Researcher: The target is the KilA-N domain protein from Bacteroides: MAELRILDFNGTQVSFVVGGRTVLVCVSELSKSLTKAQQPSRWLATKQAKELIRQISQMKRIQVESLVNVRHGGVINGTWMYAEVAVAYAKWLSPEIGKNCSEGIKEVIGVKTSK

The starting antibody Fv, numbered sequentially along each chain, is: VH: DVQLQESGPSLVKPSQTLSLTCSVTGDSINNIPVSWIRKFPGNRLEYMGYVFTPEIVFYNPSLKSRISITRDTSKNQYYLDLNSVTTEDTATYYCANEGYDYWGQGTLVTVSA VL: DIVLTQSPATLSVTPGNSVSLSCRASQSVGKYLHWYQQKSHESPRLLIKYATTRESGIPSRFSGSGSGTDFTLSINSVETEDFGMYFCQQLSHTLETFGGGTKLEIK

The two are predicted to dock like this:
């Protein structure tokens, strides 16, 4: 059953969508007060991001279209990334944002994904 | 121009599965997320569900045990399955894009013995 | 669920007069409220998005106001093609909901 979770990191709200084993992070919320050069589209254009996305797509058998999604309208507006992709983007922004993203993912799935 | 069109049977017997198709033209369904909405006799509108990603679908909780929404990118279509229908499922069924500025024409489905 | 209560249920008006339609939410929806017109045998037509923004191609006699829980759709100088049903919709929650509608009819 799909669920929207919103976590607060020092006044910055970050949204997560959880469905089964899949978690997506609204990464545009991570970058909303940052520069144009730090926006998701700039990272996605890099060779490093493209290679990572291709690797994740192959290893997990997940279509590239499911790894990065742009949505408009309502409470789900924003750029959404699959958890592993989101963490890589967040770390590219800064160590602190990377930590918050990783902790948020663990919190929203910690009950279901501990093995 | 983006266009949406619903298709499927107009009559379904109780206890059967209602299956509808939303065909999208003018853009890829990767760029056109679709919601399903139905309108009952008496003009009540009900949101049914929304495909967020291929793996994640938001469903109306009142339908959660009976509903399945899927898609096929190669055919540029979304699909609605509603199991175990009753006469209370008689309605006009619509698909609409996430901006709600494009709606299909609607298809009336009657559930009757 | 967020309940949207529209009032009045039916509004009779002589063409040329102005009307206001109310939509009240059971909890705040911010600005995440849309207004629709639906005539018999037609699909809903988006009039106003995000409480106040008129959709492209919608006549300027339609306007929306409000935020939070209280919303109004105003129609200045009602024309004969304006008669039909009007619905509000909230999009502030992943379970979207619609109001029960207001029927605008000729007096």

Modeller: Every structure and binding outcome here is computed rather than measured.

Researcher: What does light-chain His93 to Thr do, in CDR-L3?

Modeller: It is expected to help, and this design becomes the parent. Both side chains only graze target Val75, so the contacts don't explain the gain.

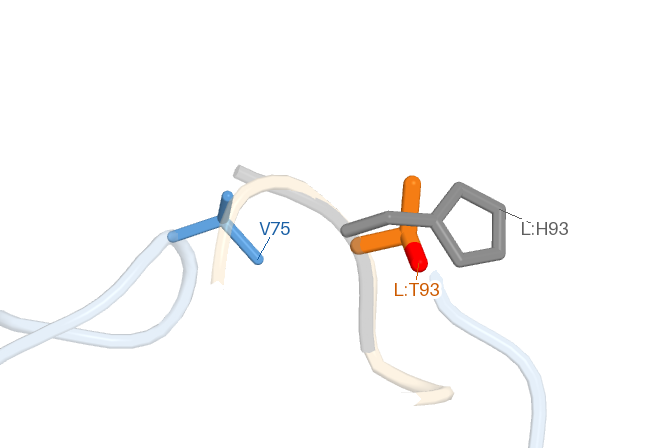
Light-chain His93 to Thr beside target Val75, with the old side chain gray, the new orange and target residues blue. Dashes in these pictures mark polar contacts in a single prediction; the text counts only contacts that most of the models share.

Researcher: And heavy-chain Tyr50 to Phe with Phe58 to Leu, in CDR-H2?

Modeller: The pair is expected to hurt, so the parent stays. Phe50 keeps target Ile76 and adds target Arg71, but Leu58 gives up the ring's packing on target Ala2, Glu3 and Val17. That loss may matter, though neither edit is isolated.

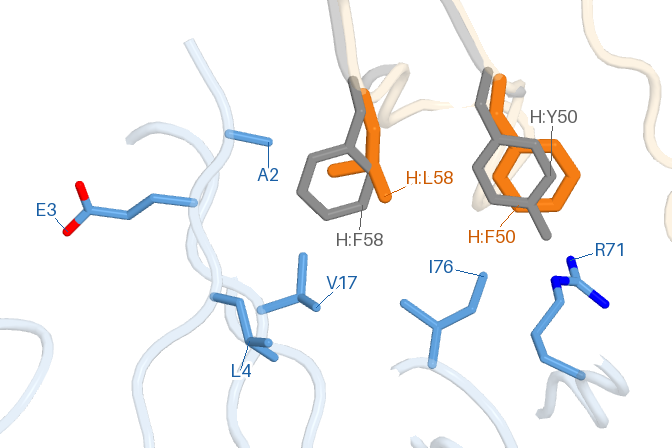
Heavy-chain Tyr50 to Phe and Phe58 to Leu, near target Ala2, Glu3, Val17, Arg71 and Ile76.

Researcher: What about heavy-chain Phe52 to Leu, in the same loop?

Modeller: That design is far less likely to bind, by the model. Phe52 nestles against target Val17, Leu24, Arg71, Ile76 and Trp80, and its backbone hydrogen-bonds to that arginine. Leucine yields no reliable placement, perhaps because it cannot fill this largely hydrophobic site as a flat ring does.

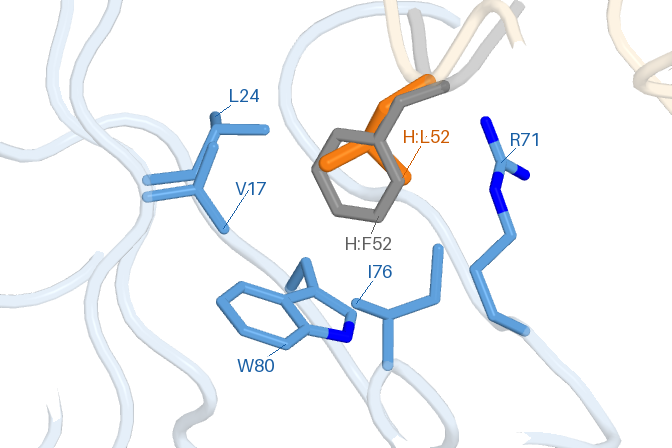
Heavy-chain Phe52 to Leu among target Val17, Leu24, Arg71, Ile76 and Trp80.

Researcher: Heavy-chain Thr53 to Ala with Val57 to Leu, also in CDR-H2?

Modeller: They are expected to hurt. Leu57 gains a backbone hydrogen bond with target Ala2, but the small Ala53 only brushes target Leu24, where threonine packs. Heavy-chain Ile56 also loses target Gly19, so lost packing may outweigh the gains.

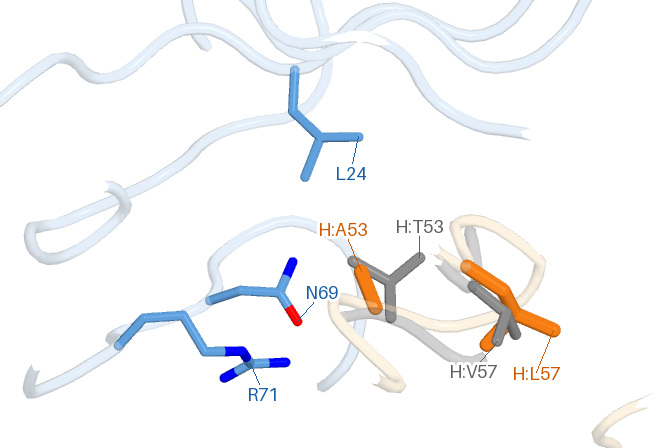
Heavy-chain Thr53 to Ala and Val57 to Leu, with target Leu24, Asn69 and Arg71.

Researcher: How do light-chain Leu91 to Ile and Glu96 to Tyr fare, in CDR-L3?

Modeller: By the model, binding is more likely, and both enter the parent. Where leucine makes only slight contact, Ile91 rests on target Gly73 and Gly74 and forms a backbone hydrogen bond with target Val75. Glu96 has no stable partner, while Tyr96 skims target Gly73 and Ile76. Uncharged bulk may suit this glycine-rich loop, but the credit cannot be divided.

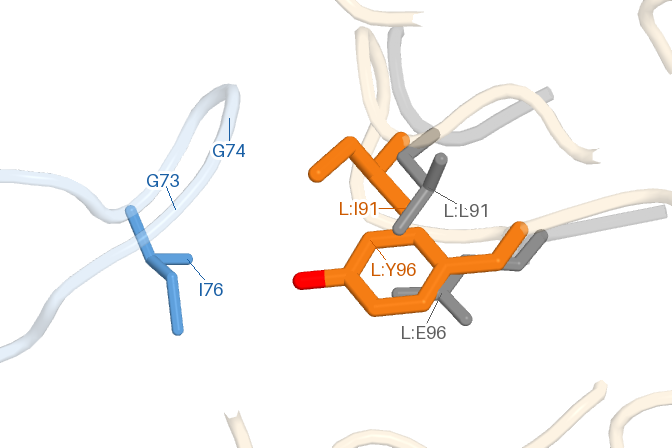
Light-chain Leu91 to Ile and Glu96 to Tyr, near target Gly73, Gly74 and Ile76.

Researcher: Heavy-chain Val57 to Ala, plus light-chain Ser92 to Met in CDR-L3?

Modeller: This is expected to hurt badly. Before and after, these positions merely graze target Ala2 and Val75, respectively, leaving the drop unexplained.

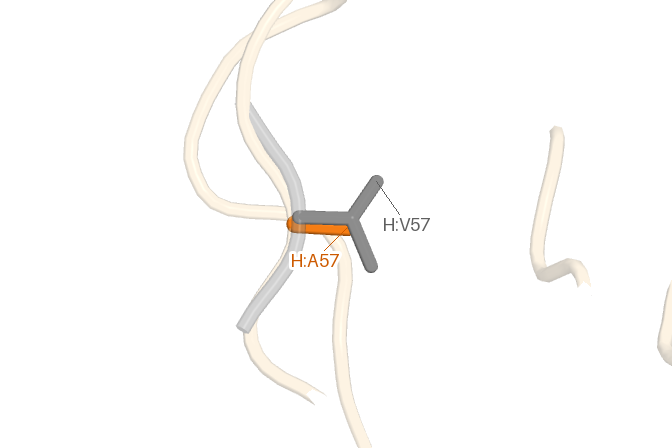
Heavy-chain Val57 to Ala, with no target residue close enough to draw.

Researcher: What about light-chain Tyr32 to Lys, in CDR-L1, with Ser92 to Val?

Modeller: The model makes binding much less likely. Tyr32 lies on target Gly74, a contact lysine loses, while Val92, like serine, hardly reaches target Val75. Heavy-chain Glu98 also loses its hydrogen bond to target His72. A ring may cover exposed glycine backbone better than a flexible chain, though both designs replacing Ser92 fare badly.

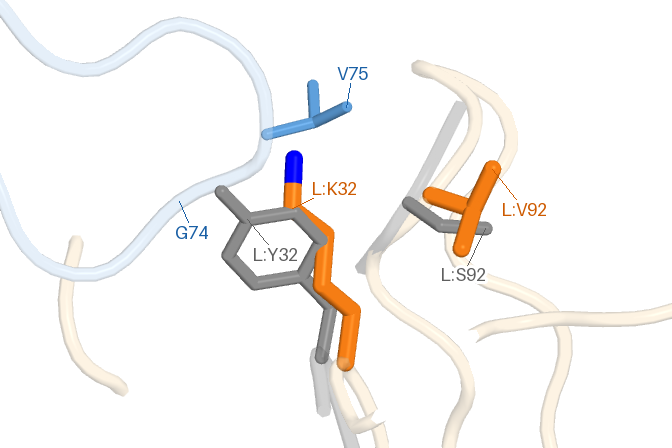
Light-chain Tyr32 to Lys and Ser92 to Val, beside target Gly74 and Val75.

Researcher: And light-chain Tyr50 to Val, in CDR-L2, with Ile91 to Leu?

Modeller: Together they are expected to hurt. Valine loses tyrosine's faint contact with target Gly73 and Gly74. Leu91 keeps the backbone bond to target Val75 but stops packing on Gly73, so thinner coverage of that loop may be the cost.

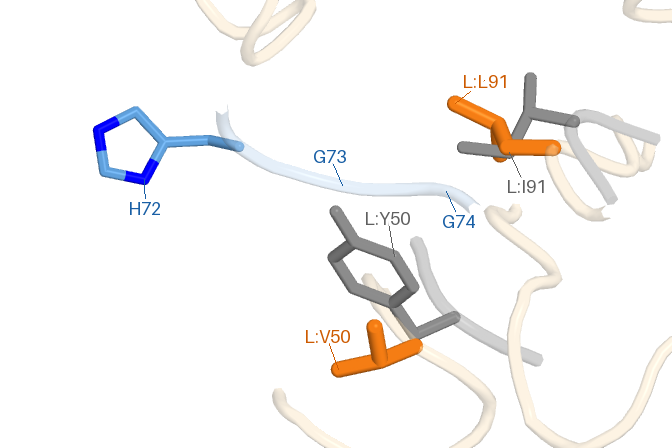
Light-chain Tyr50 to Val and Ile91 to Leu, near target His72, Gly73 and Gly74.

Researcher: Heavy-chain Pro33 to Tyr, in CDR-H1?

Modeller: It is less likely to bind than the parent, by the model. Both residues lean on target Arg71, so the contacts offer no reason.

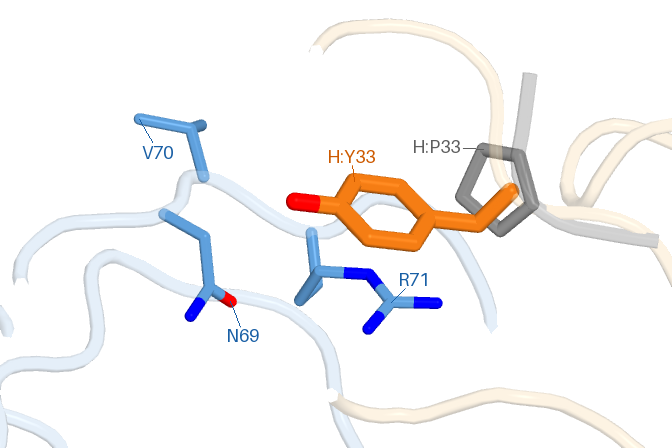
Heavy-chain Pro33 to Tyr, beside target Asn69, Val70 and Arg71.

Researcher: What happens with heavy-chain Pro54 to Ile, Glu55 to Ile and Val57 to Ala?

Modeller: These CDR-H2 edits are expected to hurt. Ile55 trades a faint contact with target Ser66 for packing on target Thr22, and the other positions remain peripheral. Removing proline might loosen the loop, but the contacts show no clear cause.

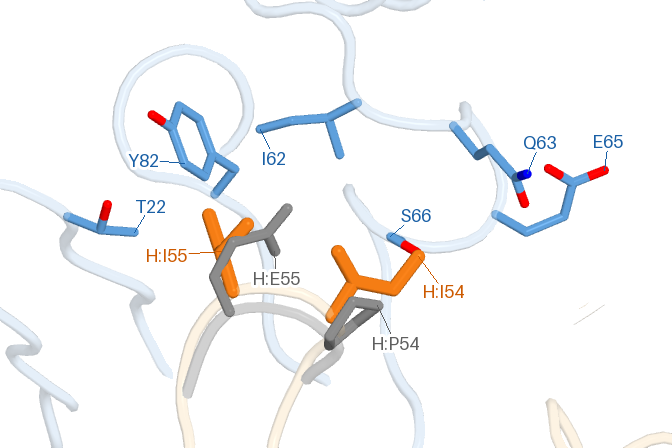
Heavy-chain Pro54 to Ile and Glu55 to Ile, near target Thr22, Glu65 and Ser66.

Researcher: And heavy-chain Pro33 to Tyr and Val57 to Ala, with light-chain Ile91 to Leu?

Modeller: The combination is expected to help and becomes the parent. Tyr33 still leans on target Arg71, Ala57 stays peripheral, and Leu91 lets go of target Gly73. Elsewhere, heavy-chain Phe52 regains target Leu24, and light-chain Tyr50 hydrogen-bonds to the backbone of target Gly74. Each edit also appears in a poorer design, so the benefit seems to depend on context.

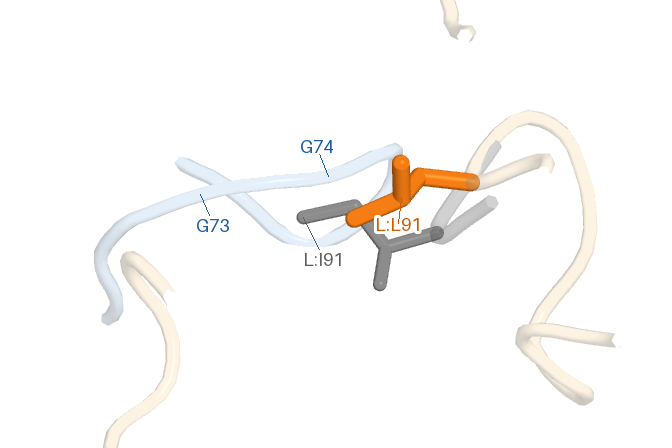
Light-chain Ile91 to Leu, beside target Gly73 and Gly74.

Researcher: What about light-chain Tyr32 to Arg with Tyr50 to Leu?

Modeller: Binding becomes less likely, by the model. Arg32 keeps target Val75 and swaps packing on target Gly74 for a hydrogen bond to its backbone. Leu50, lacking a hydroxyl, loses its own bond there. The exchange apparently doesn't make up for the rings.

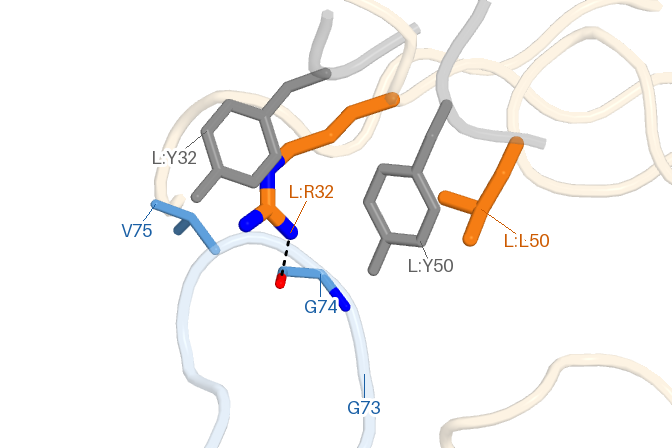
Light-chain Tyr32 to Arg and Tyr50 to Leu, near target Gly73, Gly74 and Val75.

Researcher: Heavy-chain Phe52 to Tyr?

Modeller: That is expected to hurt severely, and the model cannot place the antibody with confidence. The site around target Leu24 and Trp80 may have no room or partner for the added hydroxyl.

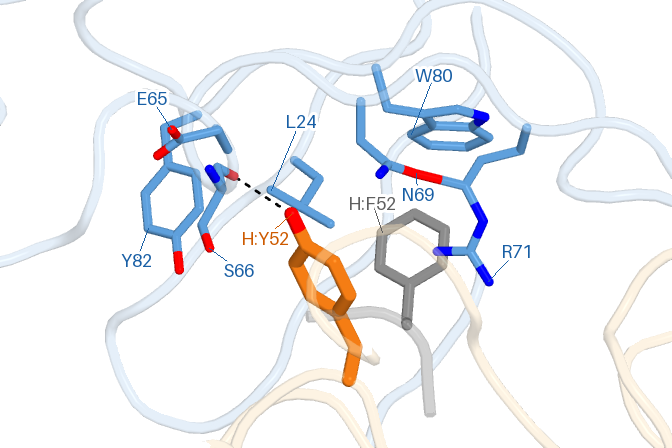
Heavy-chain Phe52 to Tyr, near target Leu24, Asn69, Arg71 and Trp80.

Researcher: And heavy-chain Tyr33 to Gln?

Modeller: It is expected to make little difference, so Tyr33 stays. Glutamine still packs on target Arg71 and adds a hydrogen bond to the backbone of target Val70. A ring seems unnecessary here.

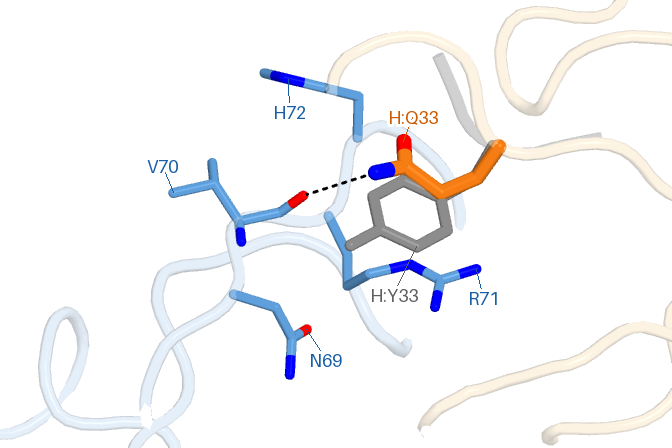
Heavy-chain Tyr33 to Gln, beside target Val70 and Arg71.

Researcher: Heavy-chain Glu98 to Trp, in CDR-H3, with light-chain Tyr50 to Leu and Leu91 to Ile?

Modeller: By the model, this design is far less likely to bind. The parent's Glu98 forms a salt bridge with target Arg71 and a hydrogen bond to the backbone of target His72. The variant has no trustworthy pose. Replacing that charge with a bulky ring is a plausible cause, though the other edits may contribute.

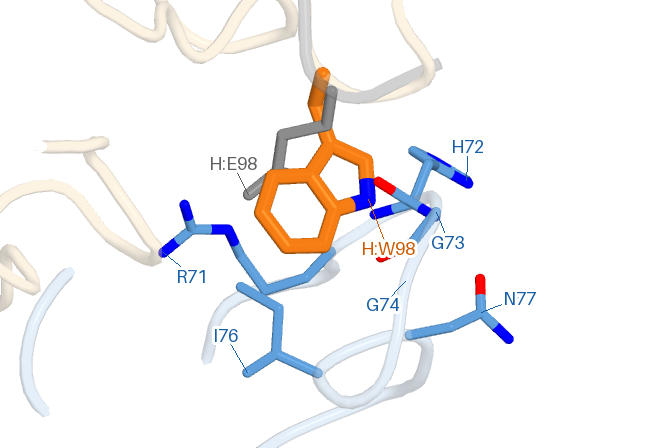
Heavy-chain Glu98 to Trp laid onto the parent's pose, near target Arg71 and His72.

Researcher: What about heavy-chain Ile56 to Val, in CDR-H2?

Modeller: The edit is expected to hurt. Valine keeps target Gly19 and Thr22 but, a carbon shorter, loses target Val17, which probably costs hydrophobic packing.

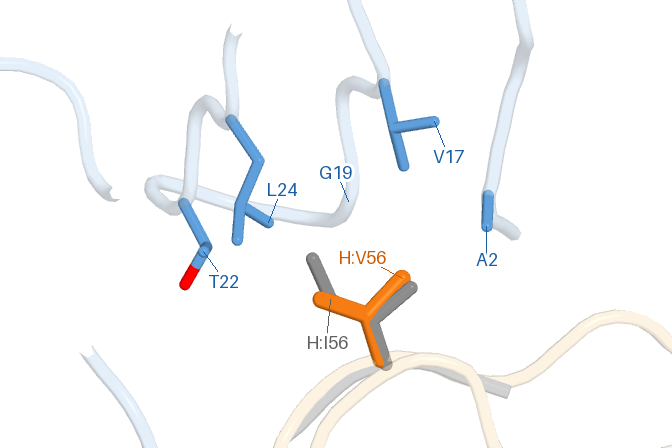
Heavy-chain Ile56 to Val, near target Val17, Gly19 and Thr22.

Researcher: And heavy-chain Phe52 to Val with light-chain Tyr50 to Leu?

Modeller: They leave the design less likely to bind, by the model. Val52 keeps the backbone bond to target Arg71 but none of the ring's packing, and Leu50 loses the bond to target Gly74. Both losses may count. Why the drop is milder than with Leu52 is unclear.

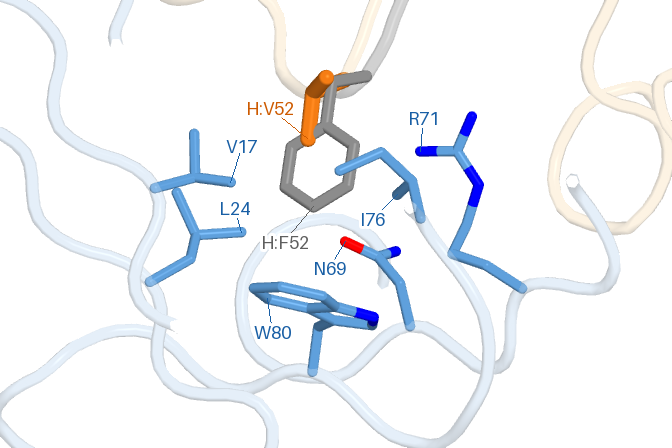
Heavy-chain Phe52 to Val among target Val17, Leu24, Arg71, Ile76 and Trp80.

Researcher: Which design is best overall?

Modeller: The one carrying heavy-chain Pro33 to Tyr and Val57 to Ala, and light-chain His93 to Thr and Glu96 to Tyr, with light-chain Leu91 restored. By the model, it is far more likely to bind than the start.

Its sequence is: VH: DVQLQESGPSLVKPSQTLSLTCSVTGDSINNIYVSWIRKFPGNRLEYMGYVFTPEIAFYNPSLKSRISITRDTSKNQYYLDLNSVTTEDTATYYCANEGYDYWGQGTLVTVSA VL: DIVLTQSPATLSVTPGNSVSLSCRASQSVGKYLHWYQQKSHESPRLLIKYATTRESGIPSRFSGSGSGTDFTLSINSVETEDFGMYFCQQLSTTLYTFGGGTKLEIK

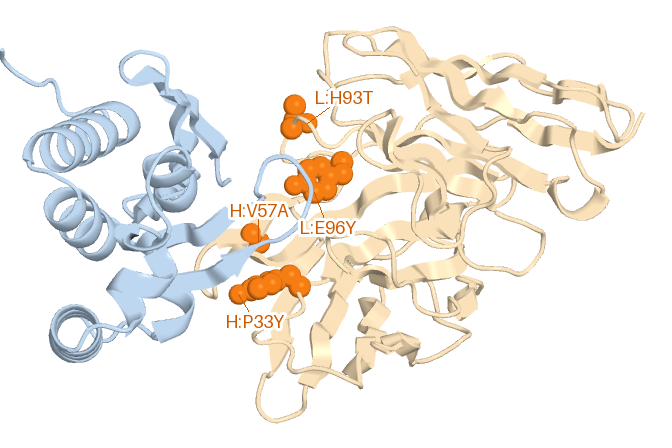
The final complex, with the target pale blue, the antibody pale orange and side chains differing from the start as orange spheres.

Researcher: What does this target want from a binder?

Modeller: The predictions favor heavy-chain Phe52 against target Val17, Leu24, Arg71, Ile76 and Trp80, with Ile56 and Phe58 extending the hydrophobic contact. They favor an acidic heavy-chain Glu98 opposite target Arg71, while heavy-chain position 33 accepts tyrosine or glutamine. Along the target's Gly73 to Val75 loop, they prefer light-chain tyrosines at 32, 50 and 96, and a branched hydrophobic residue at 91, whose backbone pairs with target Val75.

Above all, they argue against leucine or tyrosine at heavy-chain 52, and also against shortening heavy-chain Ile56. Replacing heavy-chain Glu98 or light-chain Tyr32, Tyr50 or Ser92 looks risky too, though that evidence comes only from combined edits.